# Fitting a nanobody to acylphosphatase

How does a binder cover a hydrophobic patch while also satisfying the charges around it? This site on a Bacillaceae acylphosphatase poses that problem: a helix presents phenylalanine and leucine beside a glutamate, and a nearby loop offers aromatic rings and an arginine. Nothing here comes from an experiment; structures and outcomes alike are computed.

Target sequence: MNIRIHLKMKGHVQGVGFRQFTQLTAIEYGLTGWVRNCEDGSVEVEVEGPKPRVDTFVSTLRKGPHRFSHVDSVEIAHKSALENDKQFKIQH

Starting nanobody: EVQLVESGGGLVQPGGSLRLSCAASGRTSSIYPVGWFRQAPGQEREFVALIFLRYGVTDYSDSAKGRFTISRDNAKNTVYLQMNSLKPEDTGVYFCAAREGIDGDEEYWGQGTQVTVSS

Numbering runs sequentially along each chain, not by an antibody scheme, and all mutations are in the binder.

At the start, the binder's CDR2 loop lies along the target helix, and I102 in CDR3 rests against target F21, L24 and T25. Binder R54, D105 and E107 form salt bridges with target E28, K63 and R67, respectively, while the framework covers neighbouring target loops.

## Trial 1

What does P33F + Y55D + I102L do to affinity for the target?

Result: It lowers predicted affinity, so the starting design stays.

Beforehand, P33 in CDR1 grazes target P65, Y55 in CDR2 lies on target L24 and I27, and binder I102 sits against the helix. The variant has no reliable pose. Putting a charged aspartate beside hydrophobic residues may be costly, but the three mutations cannot be separated.

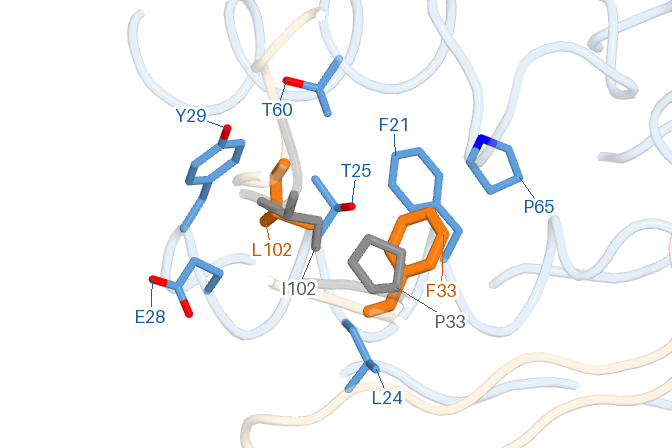
I102L and P33F near target F21, L24, T25 and P65, with old side chains gray, new ones orange and target residues blue. Here and below, any dashes link polar atoms that lie close in one sampled model; the text goes by what most predictions agree on, which may be fewer bonds.

## Trial 2

True or false: with F52V + D59N, the binder no longer binds as well as the best design so far.

Result: False; it is predicted to bind far better, and both mutations carry forward.

In CDR2, F52 spans target Q20, F21 and L24, whereas the smaller valine touches only L24. Binder N59 stays against target Q20 but loses the aspartate's hydrogen bond to the target G17 backbone.

The pose shifts. Framework F47 gains a backbone-to-backbone hydrogen bond with target G15, while binder R54 loses its salt bridge to target E28. Less bulk, less charge or both may permit a better seating.

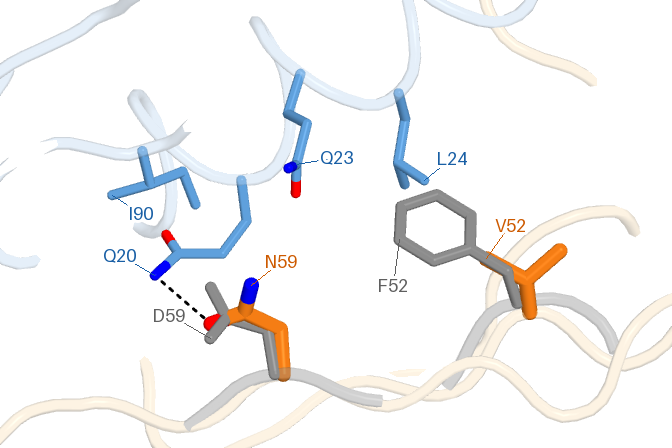
D59N and F52V near target Q20, Q23 and L24, with the old binder laid onto the new pose.

## Trial 3

Tighter or looser binding after I102S + D103E + E107T?

Result: Far looser, by prediction, and the mutations are dropped.

Within CDR3, I102 contacts target F21, L24, T25 and E28, D103 makes only glancing contact, and E107 holds target R67 by a salt bridge and a hydrogen bond to its backbone. No dependable pose emerges. Serine plausibly gives up hydrophobic contact, and threonine cannot supply the charge.

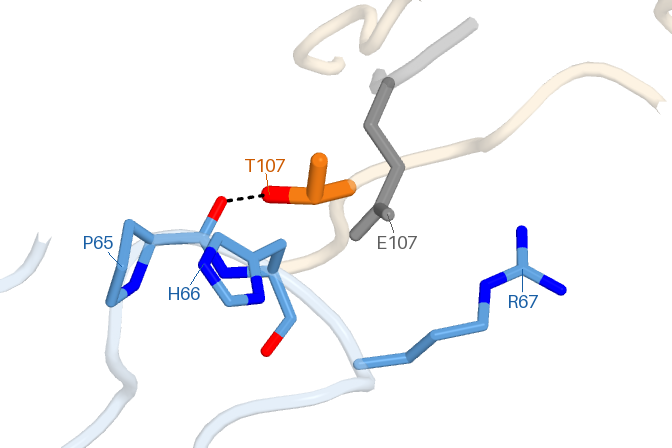
E107T beside target P65, H66 and R67.

## Trial 4

Does Y32F + N59D leave the binder's affinity intact?

Result: No, predicted affinity drops sharply, and neither mutation stays.

Y32 in CDR1, which only brushes target E28, loses its hydroxyl. Binder position 59 regains its original negative charge next to target Q20. That reversal may undo part of the previous gain, though the variant's placement is too uncertain to tell.

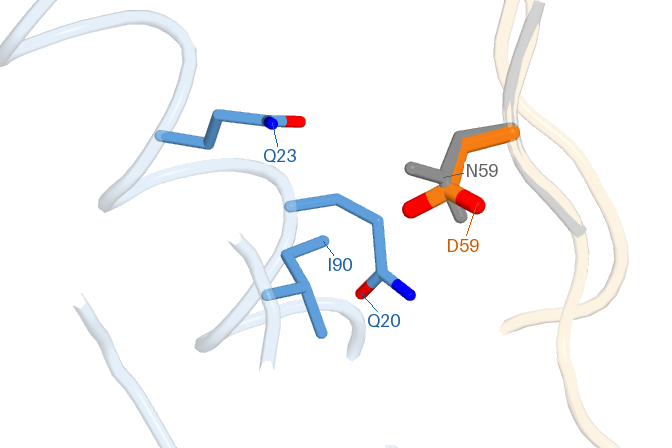
N59D near target Q20, Q23 and I90, with the variant laid onto the earlier pose.

## Trial 5

How would binding shift if the binder took on N59Y + D103E?

Result: It would be expected to weaken greatly, so the pair is set aside.

A large ring replaces the compact amide against target Q20, and the CDR3 acid skimming target Y29, T60 and K63 grows longer. Crowding around the tyrosine is possible, but there is no trustworthy structure to confirm it.

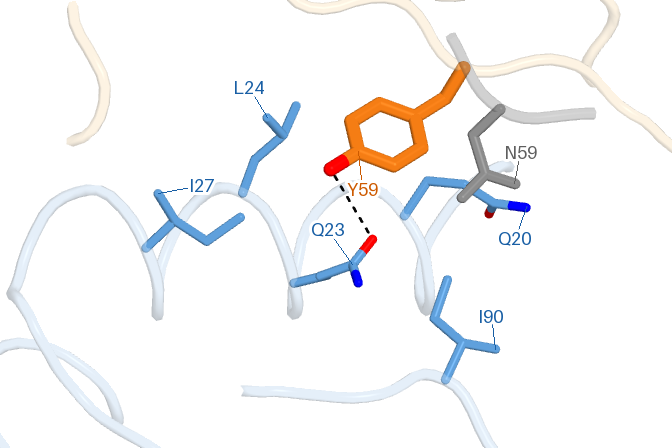
N59Y beside target Q20, Q23, L24 and I90.

## Trial 6

What does I102V + E107V do to affinity?

Result: It lowers computed affinity steeply, and the trial 2 design stands.

Binder position 102 loses just a methyl group against the target helix. Valine at binder position 107, however, can neither pair with target R67 nor hydrogen-bond to it through its side chain. That looks like the larger chemical loss, although the complex is not modelled with confidence.

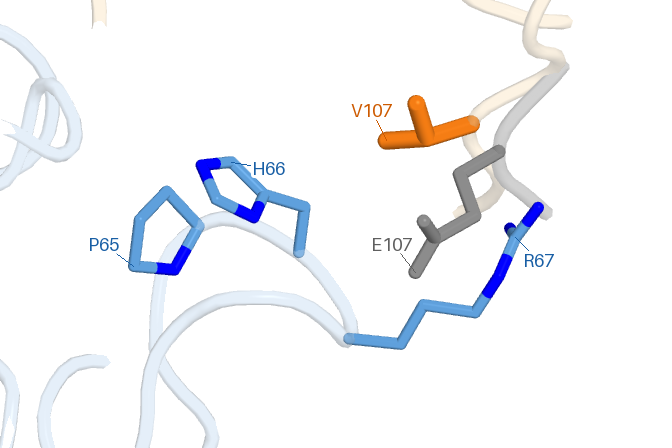
E107V near target H66 and R67, with the variant superimposed on the earlier pose.

## Trial 7

True or false: with I102Y + D103S, the binder falls behind the best design so far.

Result: True, it is predicted to bind much less well, and both mutations are discarded.

Tyrosine may be too large for the space that binder I102 fills by target F21, L24 and T25. Serine also removes a negative charge near target K63. Without a settled pose, either could be responsible.

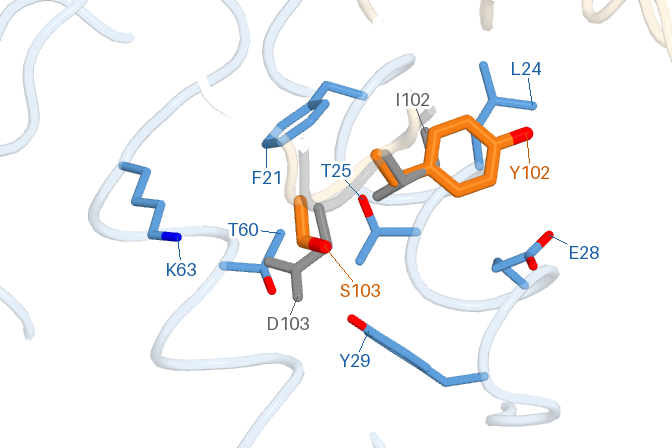
I102Y and D103S among target F21, L24, T25, Y29 and K63.

## Trial 8

Tighter or looser binding after I31L + N59D?

Result: Much looser in the model, so neither mutation is kept.

I31 in CDR1 has no consistent target contact, while binder N59 lies against target Q20. The variant cannot be placed reliably. Both trials containing N59D fare badly, which suggests that this pose prefers the neutral amide, though neither tests it alone.

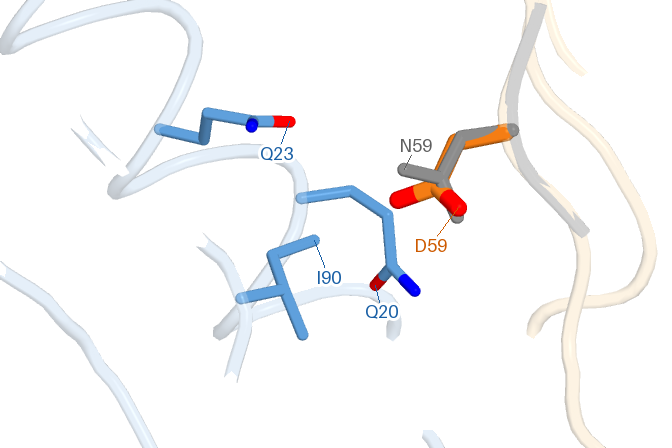
N59D beside target Q20, Q23 and I90, with the variant overlaid on the earlier pose.

## Trial 9

Does Y32N + I102V leave affinity intact?

Result: No, predicted affinity actually increases, making this the best design so far.

Binder N32 brushes target E28 as the tyrosine does, and binder V102 retains contact with target F21, L24, T25 and E28. The differences lie elsewhere: binder R54 recovers its salt bridge to target E28, binder R99 meets target F21, and binder L50 leaves target L24.

Contacts at the mutated positions do not explain the gain. Still, valine is evidently acceptable here, which points toward E107V as the problem in trial 6.

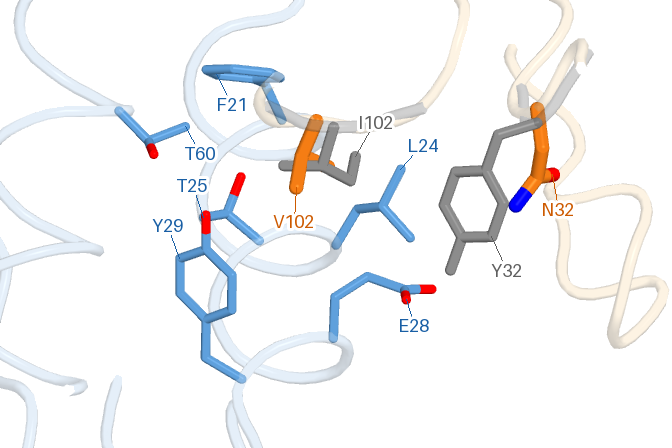
I102V and Y32N near target F21, L24, T25 and E28.

## Trial 10

How would binding shift with P33D + V102H?

Result: It is predicted to weaken severely, so the trial 9 design remains.

Binder P33 now rests on target L24, which binder V102 also touches. The mutations bring an acid and a polar ring to this hydrophobic surface, where burying them would probably be costly. No convincing pose is found.

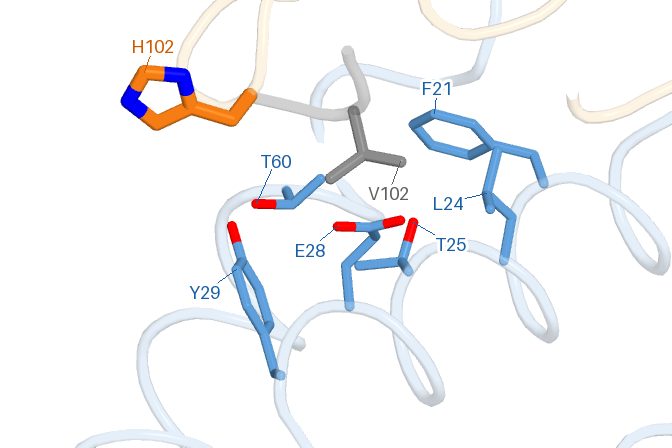
V102H near target F21, L24 and T25, with the variant laid onto the earlier pose.

## Trial 11

What does R54L + V102P do to affinity?

Result: It greatly lowers modelled affinity, and the pair is rejected.

Leucine in CDR2 cannot maintain the salt bridge to target E28. Proline constrains the backbone and may distort CDR3 where it meets the target helix. Both explanations are inferences, since the variant's position is unresolved.

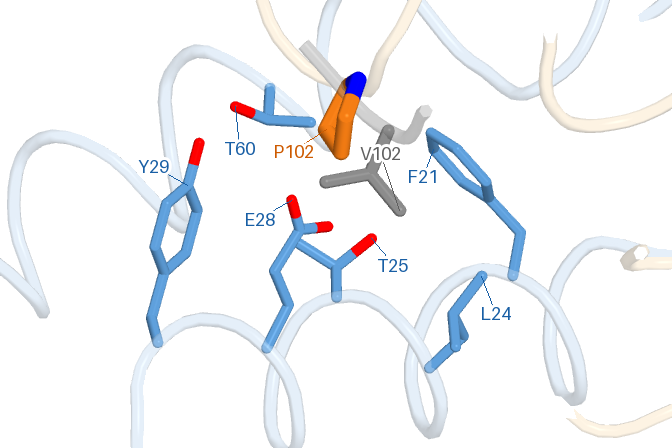
V102P beside target F21, L24, T25 and E28.

## Trial 12

True or false: with R99E + V102Q + E107Q, the binder no longer matches the best design so far.

Result: True, its predicted binding is far weaker, and nothing carries forward.

R99 in CDR3 lies against target F21 and hydrogen-bonds to the target P65 backbone, a bond that glutamate cannot donate. The glutamines add polarity against the helix and remove the charge facing target R67. Any of these could matter, and no firm pose distinguishes them.

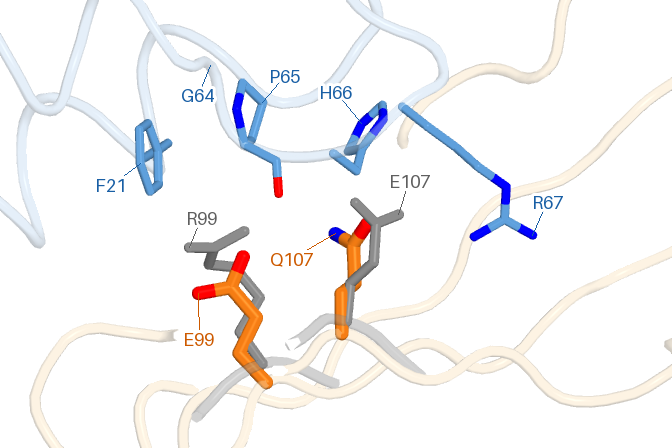
R99E and E107Q near target F21, P65 and R67, with the variant superimposed on the earlier pose.

## Trial 13

Tighter or looser binding after N59Y + E107A?

Result: Far looser, as computed, so both mutations are dropped.

Tyrosine again adds bulk beside target Q20, while alanine removes the carboxylate that holds target R67. The new contacts are uncertain, but every replacement of binder E107 has accompanied a large predicted loss.

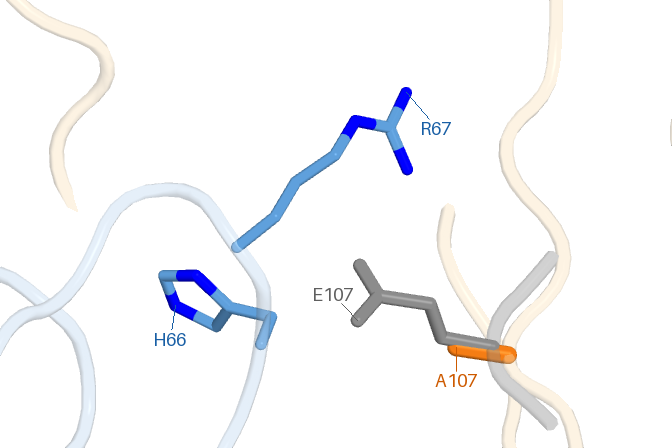
E107A beside target H66 and R67, with the variant overlaid on the earlier pose.

## Trial 14

Does N32F + V52D + D103R leave affinity intact?

Result: No, predicted affinity rises, and all three mutations carry forward.

Where binder D103 only skims the surface, R103 forms a salt bridge with target E28 and leans on target Y29. Its length and positive charge plausibly suit this acidic edge, though its contribution is not isolated.

Binder F32 makes no steady contact, and binder D52 still touches target L24 despite its charge. Elsewhere in CDR2, L50 and V57 gain contact with target L24, and Y55 with target I27.

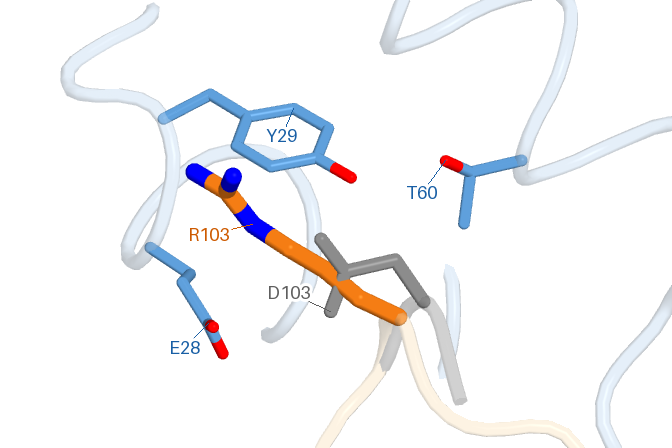
D103R beside target E28, Y29 and T60.

## Trial 15

How would binding shift if the binder took on Y55A + R103P?

Result: It would be expected to weaken, so the trial 14 design stays.

Binder A55 still touches target I27 but no longer reaches target E28. Binder P103 contacts target T60, giving up the E28 salt bridge and the contact with target Y29. Binder V102 also comes away from target F21. Thinner coverage of the helix probably accounts for the decline.

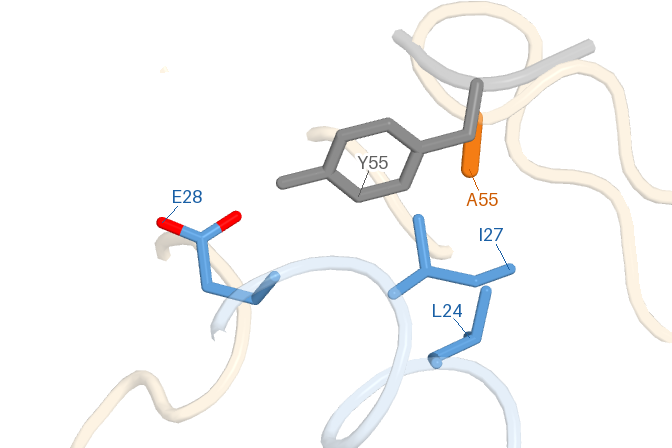
Y55A beside target L24, I27 and E28.

## Trial 16

What does L50Y + R99L do to affinity?

Result: It lowers predicted affinity sharply, and neither mutation is retained.

L50 in CDR2 fits against target Q20 and L24, where tyrosine may be too bulky. Leucine at binder position 99 cannot reproduce arginine's hydrogen bond to the target P65 backbone. The model offers no secure pose to show which matters more.

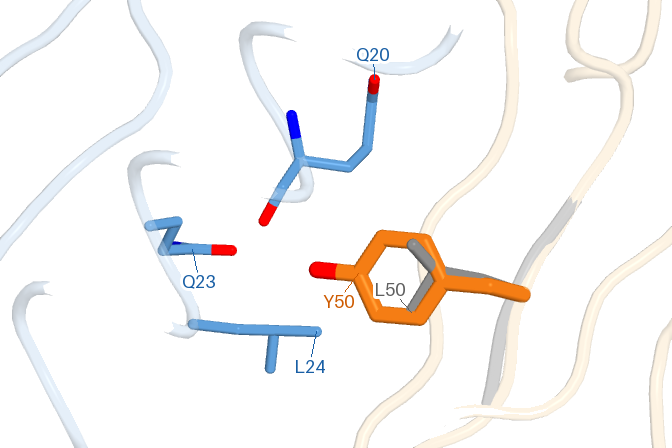
L50Y near target Q20, Q23 and L24, with the variant laid onto the earlier pose.

## Trial 17

True or false: with V57F + N59F + R99M, the binder binds less well than the best design so far.

Result: True, predicted binding is far weaker, and the mutations are discarded.

Binder position 57 trades target L24 for I27. Binder F59 spreads across target Q20, Q23, L24 and I90, but loses the hydrogen bond that N59 now makes to Q23. Binder M99 merely grazes target P65, without arginine's hydrogen bond or its contact with target F21.

Binder L50 and V102 also lose target L24 and F21, respectively. The added hydrophobic surface apparently cannot make up for the lost hydrogen bonds and close fit.

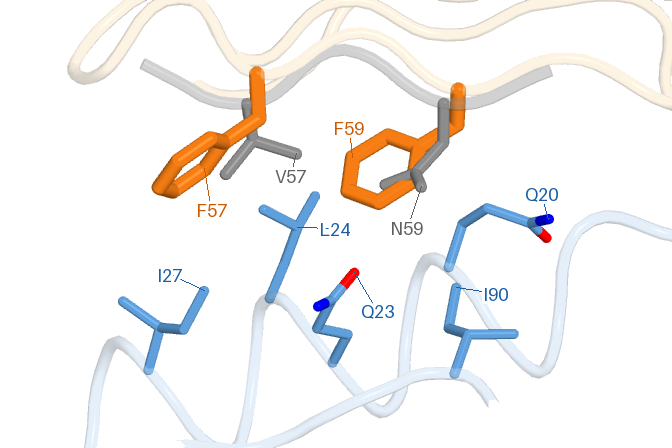
N59F and V57F among target Q20, Q23, L24, I27 and I90.

## What this target wants

The best design overall comes from trial 14. It differs from the start by Y32F + F52D + D59N + I102V + D103R, has a confidently modelled interface and is predicted to bind far better.

Final nanobody: EVQLVESGGGLVQPGGSLRLSCAASGRTSSIFPVGWFRQAPGQEREFVALIDLRYGVTNYSDSAKGRFTISRDNAKNTVYLQMNSLKPEDTGVYFCAAREGVRGDEEYWGQGTQVTVSS

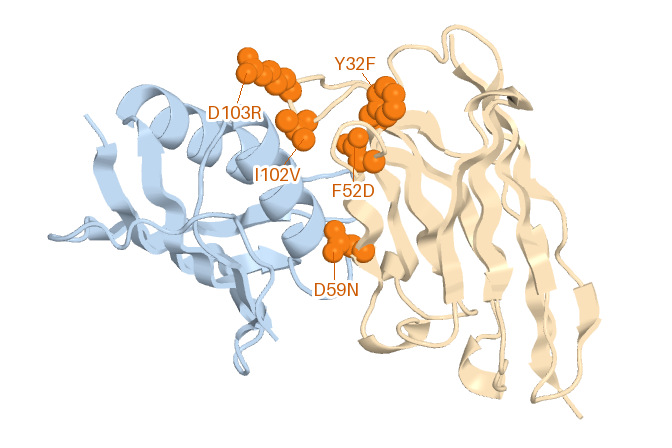
The final complex, with the target pale blue, the binder pale orange and side chains that differ from the start as orange spheres.

On the helix, the predictions favor compact hydrophobic side chains: binder V102 against target F21 and L24, with binder P33, L50 and V57 also around L24. Binder position 52 accepts a small residue, even an acid, and neutral N59 suits target Q20 and Q23. Binder Y55 covers target I27.

Around that patch, they favor complementary charges: binder R54 and R103 for target E28, binder D105 for target K63, and binder E107 for target R67. Binder R99 links target F21 with the P65 backbone. Framework F37, R45, F47 and W109 cover the target loops, although no trial tests them.

The predictions argue against aromatic rings at binder positions 50 and 59, an acid at 59, polar residues, bulky rings or proline at 102, and replacing R99 or E107. Because every trial combines mutations, these preferences are inferred rather than established one position at a time.